Designing a minibinder against the Holliday junction protein RuvA

The surface covered by this binder is a largely helical patch near the C-terminal end of the target sequence, where leucine, isoleucine and alanine side chains lie among serines and charged residues. The target is RuvA, a subunit of the Holliday junction branch migration complex, from the Parcubacteria group. The binder is a helical miniprotein of 86 residues.

Target sequence: MLNFLRGSVLAKKDRYIILVVGENTGYRIYVTQQLLEQLNPSGDVSFFVYTNVKEDTIELYGFPNIDELDFFEKLITISGVGPRIALGVLSVAPLADIKKAIIHGDPALLQKVTSIGKKTAERIIVELKEKITVSAQEETATMSITENIQLMEALQSLGYKEGEVRKALRQIPPETKELSDKIKEALKILSGGKPA

Starting binder: SHHLNRRQRQFMALAQIYLPVLAQHQRRRRRGEATPEEVAEDRRILARMQRRLRRMLRQLDADGGAAENPRLRAMMAHVRRVLAQQ

A model of the two together, with the target as the first chain:
Amino acid sequence: MLNFLRGSVLAKKDRYIILVVGENTGYRIYVTQQLLEQLNPSGDVSFFVYTNVKEDTIELYGFPNIDELDFFEKLITISGVGPRIALGVLSVAPLADIKKAIIHGDPALLQKVTSIGKKTAERIIVELKEKITVSAQEETATMSITENIQLMEALQSLGYKEGEVRKALRQIPPETKELSDKIKEALKILSGGKPA
Amino acid sequence: SHHLNRRQRQFMALAQIYLPVLAQHQRRRRRGEATPEEVAEDRRILARMQRRLRRMLRQLDADGGAAENPRLRAMMAHVRRVLAQQ
């Protein structure tokens, strides 16, 4: 069973990528739409992976962090929720927002997934409400270790010193979810105190 | 030779951030989801990344080591194509 892969993106397709590991082995990995949009050809990337074994096929599902993998695994234990539906759930909003909707008993966000009707959304809520928590780490964490490294290197490549970048990254509002928005916030902070 | 040097790593890091920022900018404009102020800010950010990436590509071409890493070579080609459309 595969749980972690690191490599480069060879190709992007509609709902999956081909990841090259060890320069000679390609894996088809299904990912969320948000992750697909963020991934670029030939970038070094890492995934937490769920291996789905069926009678006639093996499917790999990839996530940027362990929390998304853990939540995906919880979703697929629910009757009527398979890997495709579970990936769809993770595609509608950031994980923290999905967890909040479940904790508050609000099915509306889940119903945005095409294959999820009201009954399935309510089943997800009922079965997961007592099993999920928003940890202090999840509430205060705005950035994975991988994102932090990416942002540090990118901002330093733009000419900012490590100390400046570290201070700016700590000042990013915790509600900032997307990598694109995080870099914009960091640049705003760095530019606000700097001559051009 | 299968390891990126510092200049090559910096290029890869900036490219991996630039492309999602560009994609988000284009998506939000297409959907009408950005204010004029946000559009202007995005353009400033993107212009700065583009200038730096163009400079880095010239430096990497002069260095001559990119041919040894297929991932770097492919990213350089992709970024060139994207920058040419800007």

Every statement about binding rests on a predicted rating of the interface, and the structures too are computed, not measured.

In the starting model, binder helix 1 lays Q10 against target S157, A13 against E153, L14 against L158, and I17 against A154, L179 and I183. Further along, its P20, V21 and Q24 meet target S180. From binder helix 2, D42 forms a salt bridge with target K184, I45 rests on K184 and L187, and R48, R52 and M56 cover the stretch from S157 to Y160. Each trial alters the parent, meaning the best design so far, and is compared with it.

1. A13N lowers computed binding. The alanine in helix 1 sits against target E153, and the asparagine makes a hydrogen bond to the same residue, while binder V21 gains a contact with target I183. These gains evidently do not pay for the replacement, perhaps because a larger, polar side chain must shed water to fit where a methyl group was enough. The parent is kept.

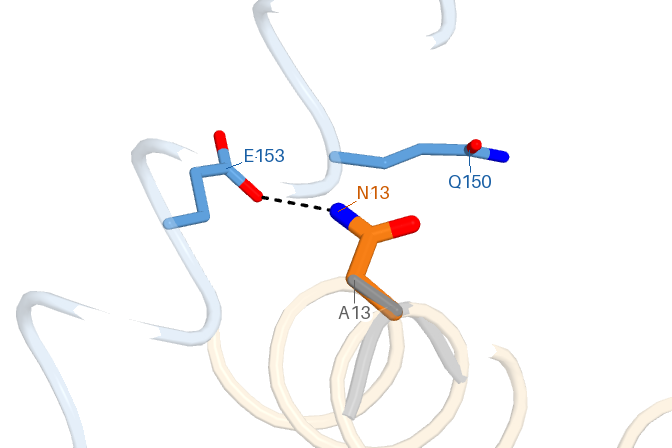
A13N near target Q150 and E153, with the old binder laid onto the new pose, the old side chain in gray, the new one in orange and target residues in blue. These views use one predicted model apiece and draw its polar contacts as dashes; the text counts only contacts that most of the models share.

2. L14Y scores far below the parent. The leucine in helix 1 makes a nonpolar contact with target L158, whereas the tyrosine variant cannot be placed reliably on the target at all. There are therefore no new contacts to interpret, but a rigid ring tipped with a hydroxyl probably fits poorly in a space that suits leucine. L14 stays.

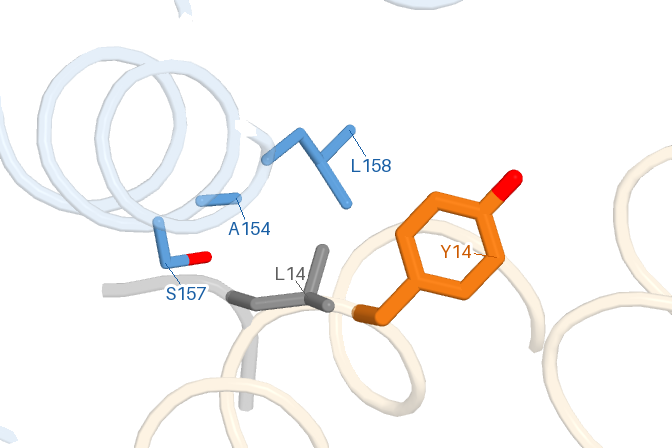
L14Y with target A154, S157 and L158.

3. With Q16N, predicted binding is essentially unchanged. The glutamine in helix 1 has no stable partner on the target, and the shorter asparagine only grazes target L179. The binder shifts, bringing its V21 onto target I183 while its I17 leaves L179 and its M56 leaves S157. This rearrangement brings no net advantage, and the replacement is not carried forward.

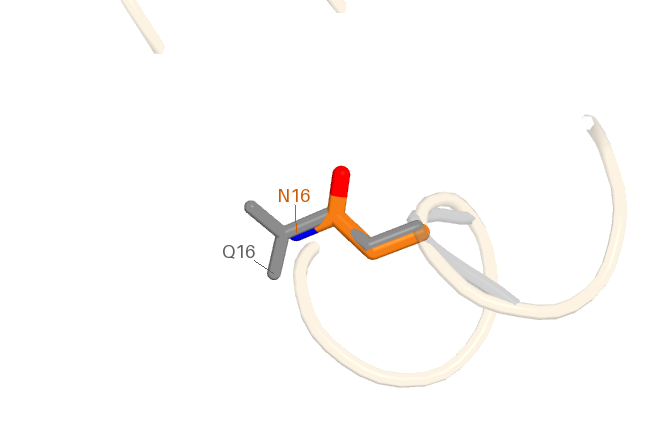
Q16N with the old binder laid onto the new pose and no target residue near enough to draw.

4. M75L scores level with the parent. The position lies in helix 3, and neither methionine nor leucine holds a contact with the target. Although the pose moves and binder I17 picks up target L151, exchanging one nonpolar side chain for another away from the interface appears to matter little. The parent remains as it is.

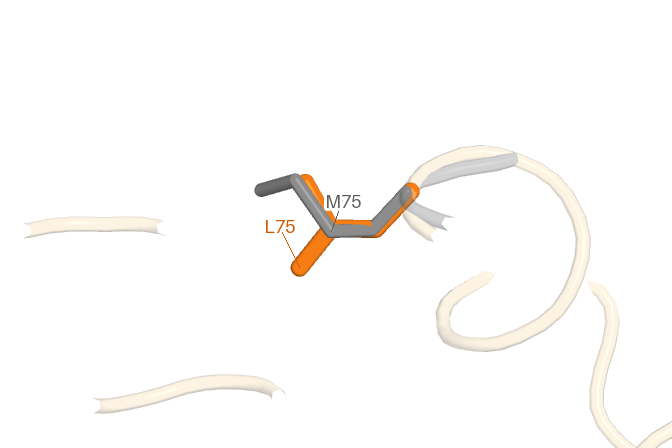
M75L, with the old binder superimposed on the new pose and no target residue within drawing distance.

5. Computed binding goes down sharply with L14A/A15I. In the parent, L14 touches target L158 and its helix 1 neighbor A15 has no lasting target contact; for the variant, the prediction settles on no dependable pose. Trimming leucine to a methyl group plausibly removes useful packing, though the β-branched isoleucine could also disturb the helix. The two effects cannot be separated, and both replacements are dropped.

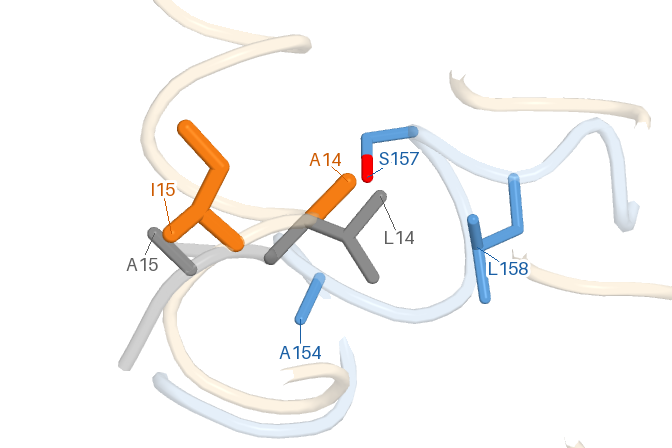
L14A/A15I with target A154, S157 and L158.

6. I45F/A74T leaves predicted binding about where it was. In helix 2, phenylalanine keeps the contacts of isoleucine with target K184 and L187 and also reaches K188, while position 74 in helix 3 stays out of the interface. Binder E41 gains a salt bridge with target K188, binder V21 and M49 meet target I183 and L158 respectively, and binder I17 loses target L179. Added contacts need not make a better design, and the pair is not adopted.

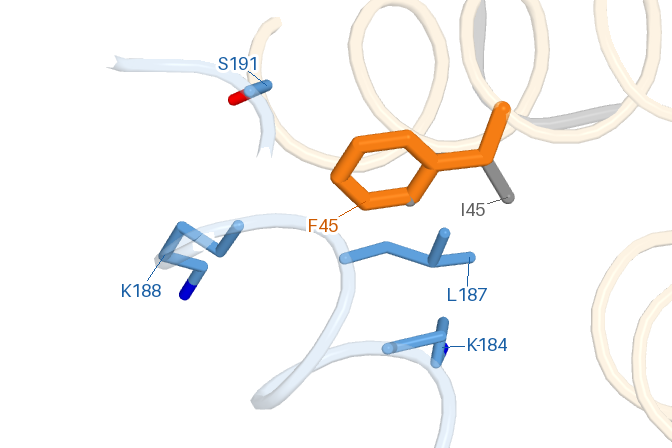
I45F with target K184, L187, K188 and S191, the old binder laid onto the new pose.

7. R71Y reduces predicted binding. Neither the arginine nor the tyrosine at this helix 3 position engages the target steadily. The pose shifts and binder I17 gains target L151, but the same happens without penalty in trial 4, so the contacts do not explain the loss. R71 is retained.

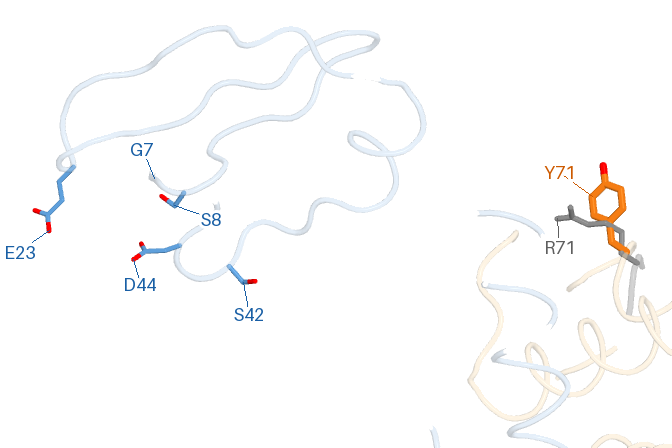
R71Y with target G7, S8, E23, S42 and D44.

8. L14K/L19R brings a large fall in computed binding. Of these helix 1 leucines, only L14 has a steady target contact, with L158, and the variant has no trustworthy pose. A charge beside that nonpolar side chain is likely to be costly, although L19R may contribute. Every variant that replaces L14 has fared very badly, which suggests a need for both its size and its hydrophobicity, but only L14Y tests the position alone. The parent stands.

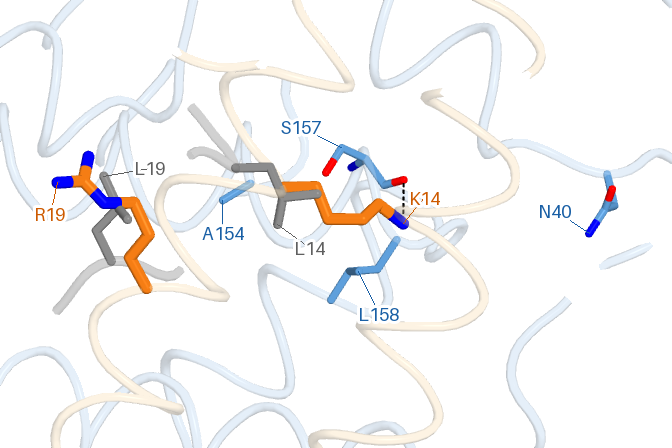
L14K/L19R with target N40, A154, S157 and L158.

9. With H3F/R52Q, computed binding goes up. In helix 2, glutamine preserves the hydrogen bond that arginine makes to the backbone of target S157 and the contact with L158, and it also lies against S157. In the binder's N-terminal loop, H3 has no stable contact, whereas F3 reaches target V20 and E23, and the overall pose shifts. The shorter, neutral glutamine may fit more closely, or the aromatic ring may add useful surface, but neither can be credited alone. Both pass into the new parent.

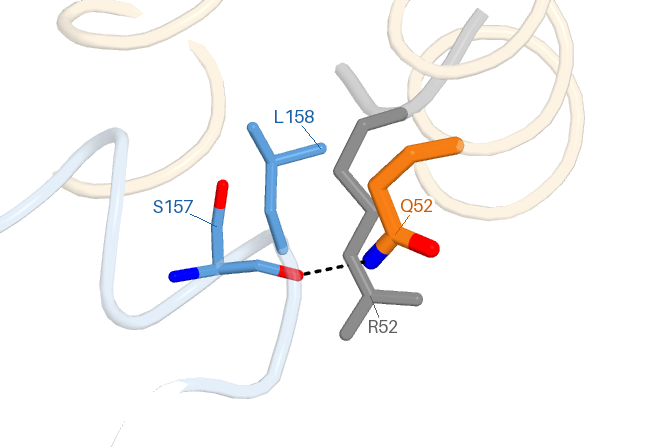
R52Q with target S157 and L158.

10. M49F scores above the parent. The methionine in helix 2 touches target I183 in the current pose, and the phenylalanine instead lies against target L158 and L187. These leucines belong to separate helical stretches, so a broad, rigid ring probably covers the nonpolar surface between them better than a flexible chain does. F49 is carried forward.

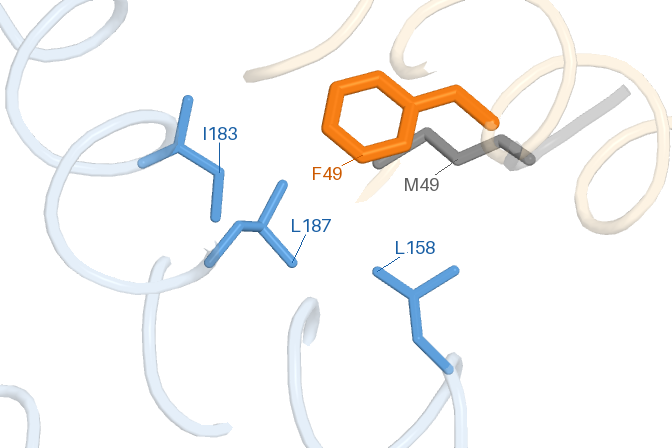
M49F with target L158, I183 and L187.

11. Predicted binding is greatly reduced by A13K. The alanine now nestles among target Q150, E153 and A154, and with lysine there the binder's placement becomes uncertain. A salt bridge to target E153 might seem attractive, but the helices appear to approach too closely to admit a long side chain. Together with A13N, this points to a need for a small residue, and A13 is kept.

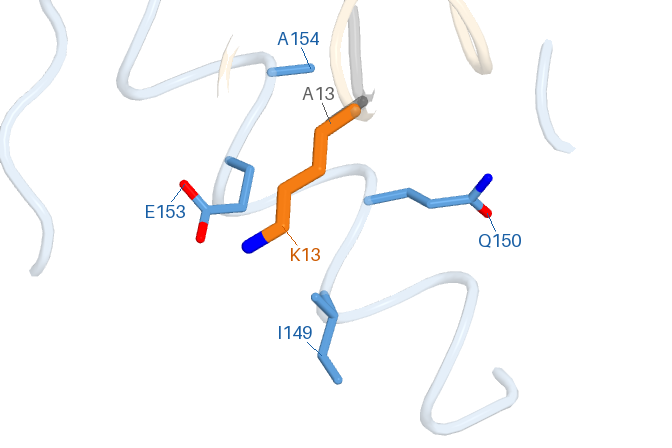
A13K with target I149, Q150, E153 and A154, the variant laid onto the earlier design's pose.

12. L4M makes no appreciable difference to computed binding. This residue lies in the N-terminal loop, and neither side chain has a persistent target contact. A conservative exchange at such a position gives the interface little to respond to, and the parent keeps its leucine.

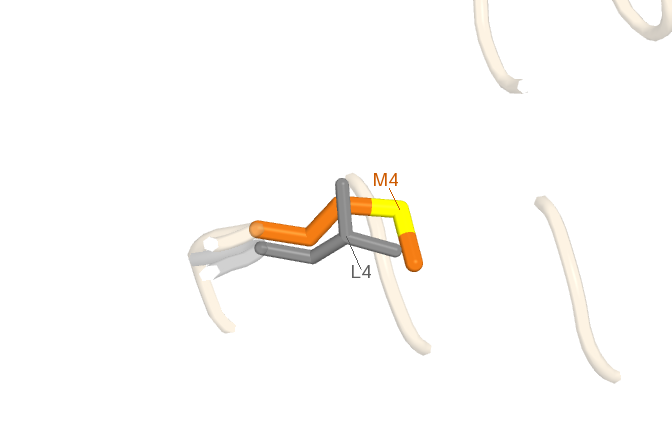
L4M, with no target residue close enough to be shown.

13. P20N improves predicted binding. In the parent, the proline in helix 1 only brushes target S180, whereas the asparagine's backbone forms a hydrogen bond to it. Nearby, binder Q24 settles against target S180 and binder R28 gains a salt bridge with target D181. Proline lacks the amide hydrogen needed for regular helical bonding, so its removal may let this part of the helix seat better. P20 makes a backbone hydrogen bond to S180 in the starting model too, which hints that helix geometry matters more than the asparagine side chain. This variant becomes the parent.

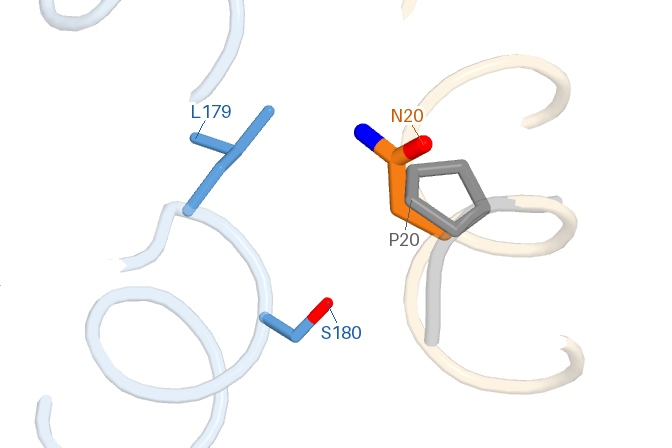
P20N with target L179 and S180, the old binder laid onto the new pose.

14. Computed binding holds steady with D42S. The salt bridge from this helix 2 aspartate to target K184 becomes a hydrogen bond from serine. Binder R28 gains a salt bridge with target E178 and the backbone of binder V21 bonds to target S180, while binder Q52 loses its packing against S157. Either a neutral polar partner is enough for the lysine or the other changes compensate. D42 remains in the parent.

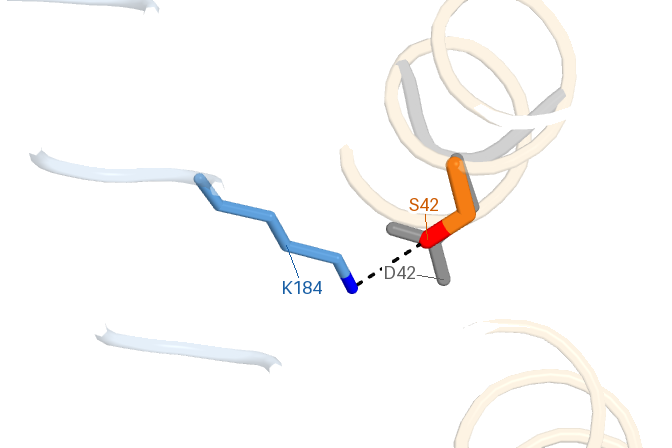
D42S with target K184, the old binder superimposed on the new pose.

15. R6Q scores about the same as the parent. The arginine near the start of helix 1 makes a hydrogen bond to target Q156, and the glutamine has no regular contact. The bond seems to be worth little, as is common where water can satisfy both partners. The replacement is not taken up.

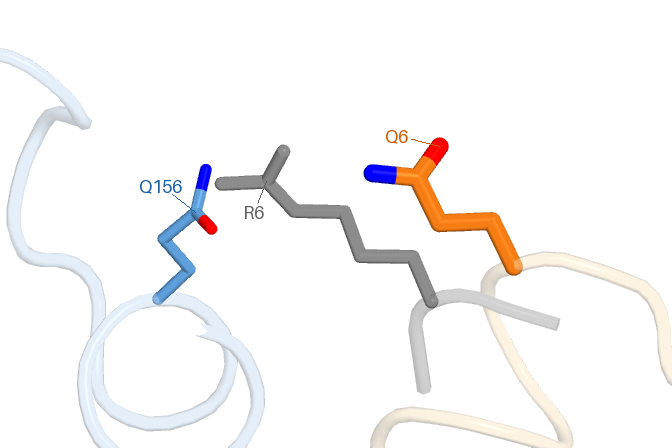
R6Q with target Q156.

16. With Q10T, computed binding goes down. The glutamine in helix 1 lies across target E153 and S157; threonine still touches S157 but meets E153 through a hydrogen bond. Binder R9 loses its salt bridge to target E153, and binder A13 and L14 lose their contacts with target A154 and L158 respectively. A new hydrogen bond from binder R48 to the backbone of target L158 does not make up the difference. The short, branched side chain probably unsettles the neighboring part of the helix, and Q10 stays.

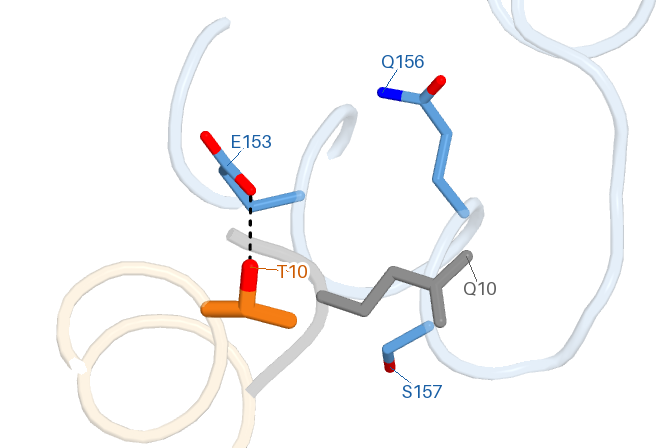
Q10T with target E153, Q156 and S157.

17. R44A has no clear effect on predicted binding. The arginine in helix 2 makes only glancing contact with P195, in a loop at the end of the target, and alanine makes no steady contact. The long, charged side chain appears dispensable here, but removing it gains nothing, so the parent is retained.

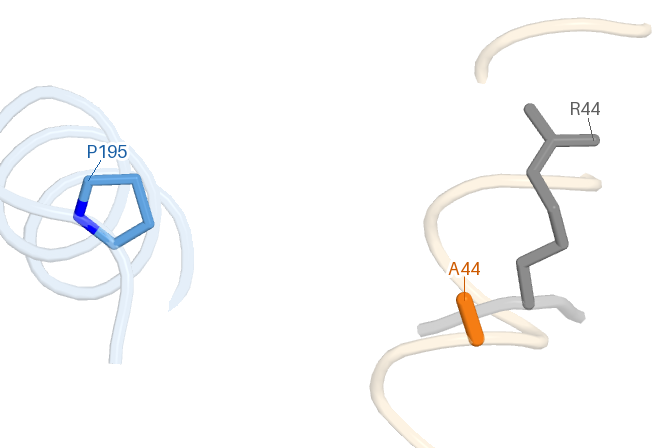
R44A with target P195.

The best design overall carries H3F/P20N/M49F/R52Q. Its predicted binding is far above that of the starting binder, and its interface is modelled with confidence.

Final binder: SHFLNRRQRQFMALAQIYLNVLAQHQRRRRRGEATPEEVAEDRRILARFQRQLRRMLRQLDADGGAAENPRLRAMMAHVRRVLAQQ

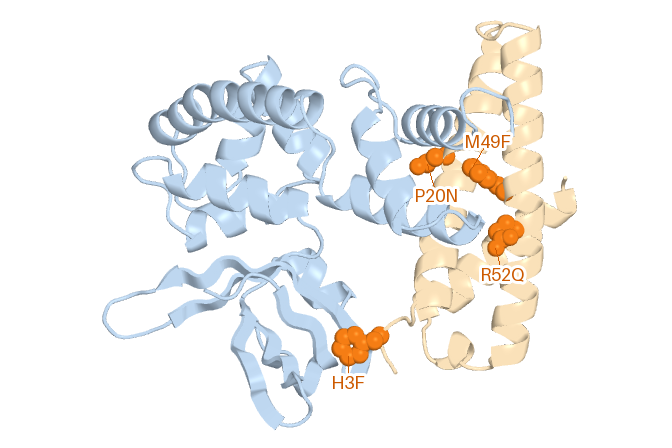
The whole final complex, with the target in pale blue, the binder in pale orange and the side chains that differ from the start as orange spheres.

The predictions favor a binder whose first two helices cover the target's nonpolar patch with closely fitting side chains. On helix 1, this means a small alanine at 13 against target Q150, E153 and A154, leucine at 14 against A154 and L158, and glutamine in preference to threonine at 10. Binder I17, which is never varied, extends the packing to target L151, L179 and I183. On helix 2, phenylalanine at 49 spans target L158 and L187, and position 45 appears to accept either isoleucine or phenylalanine.

Around this center, the models favor polar partners. Asparagine is preferred to proline at binder position 20, beside target S180, and binder Q24, R27 and R28 engage the acidic target residues E178 and D181. Either aspartate or serine at 42 serves target K184, while binder R48 meets target Y160. Glutamine at 52, against target S157 and L158, is favored in combination with F3, although F3 is not among the contacts of the final interface.

The changes to avoid, according to the predictions, are a larger polar or charged residue at binder position 13, the loss of leucine at 14, and threonine at 10. Replacements at the fringe or away from the interface mostly leave computed binding unchanged, but R71Y shows that even a position with no steady target contact can carry a cost.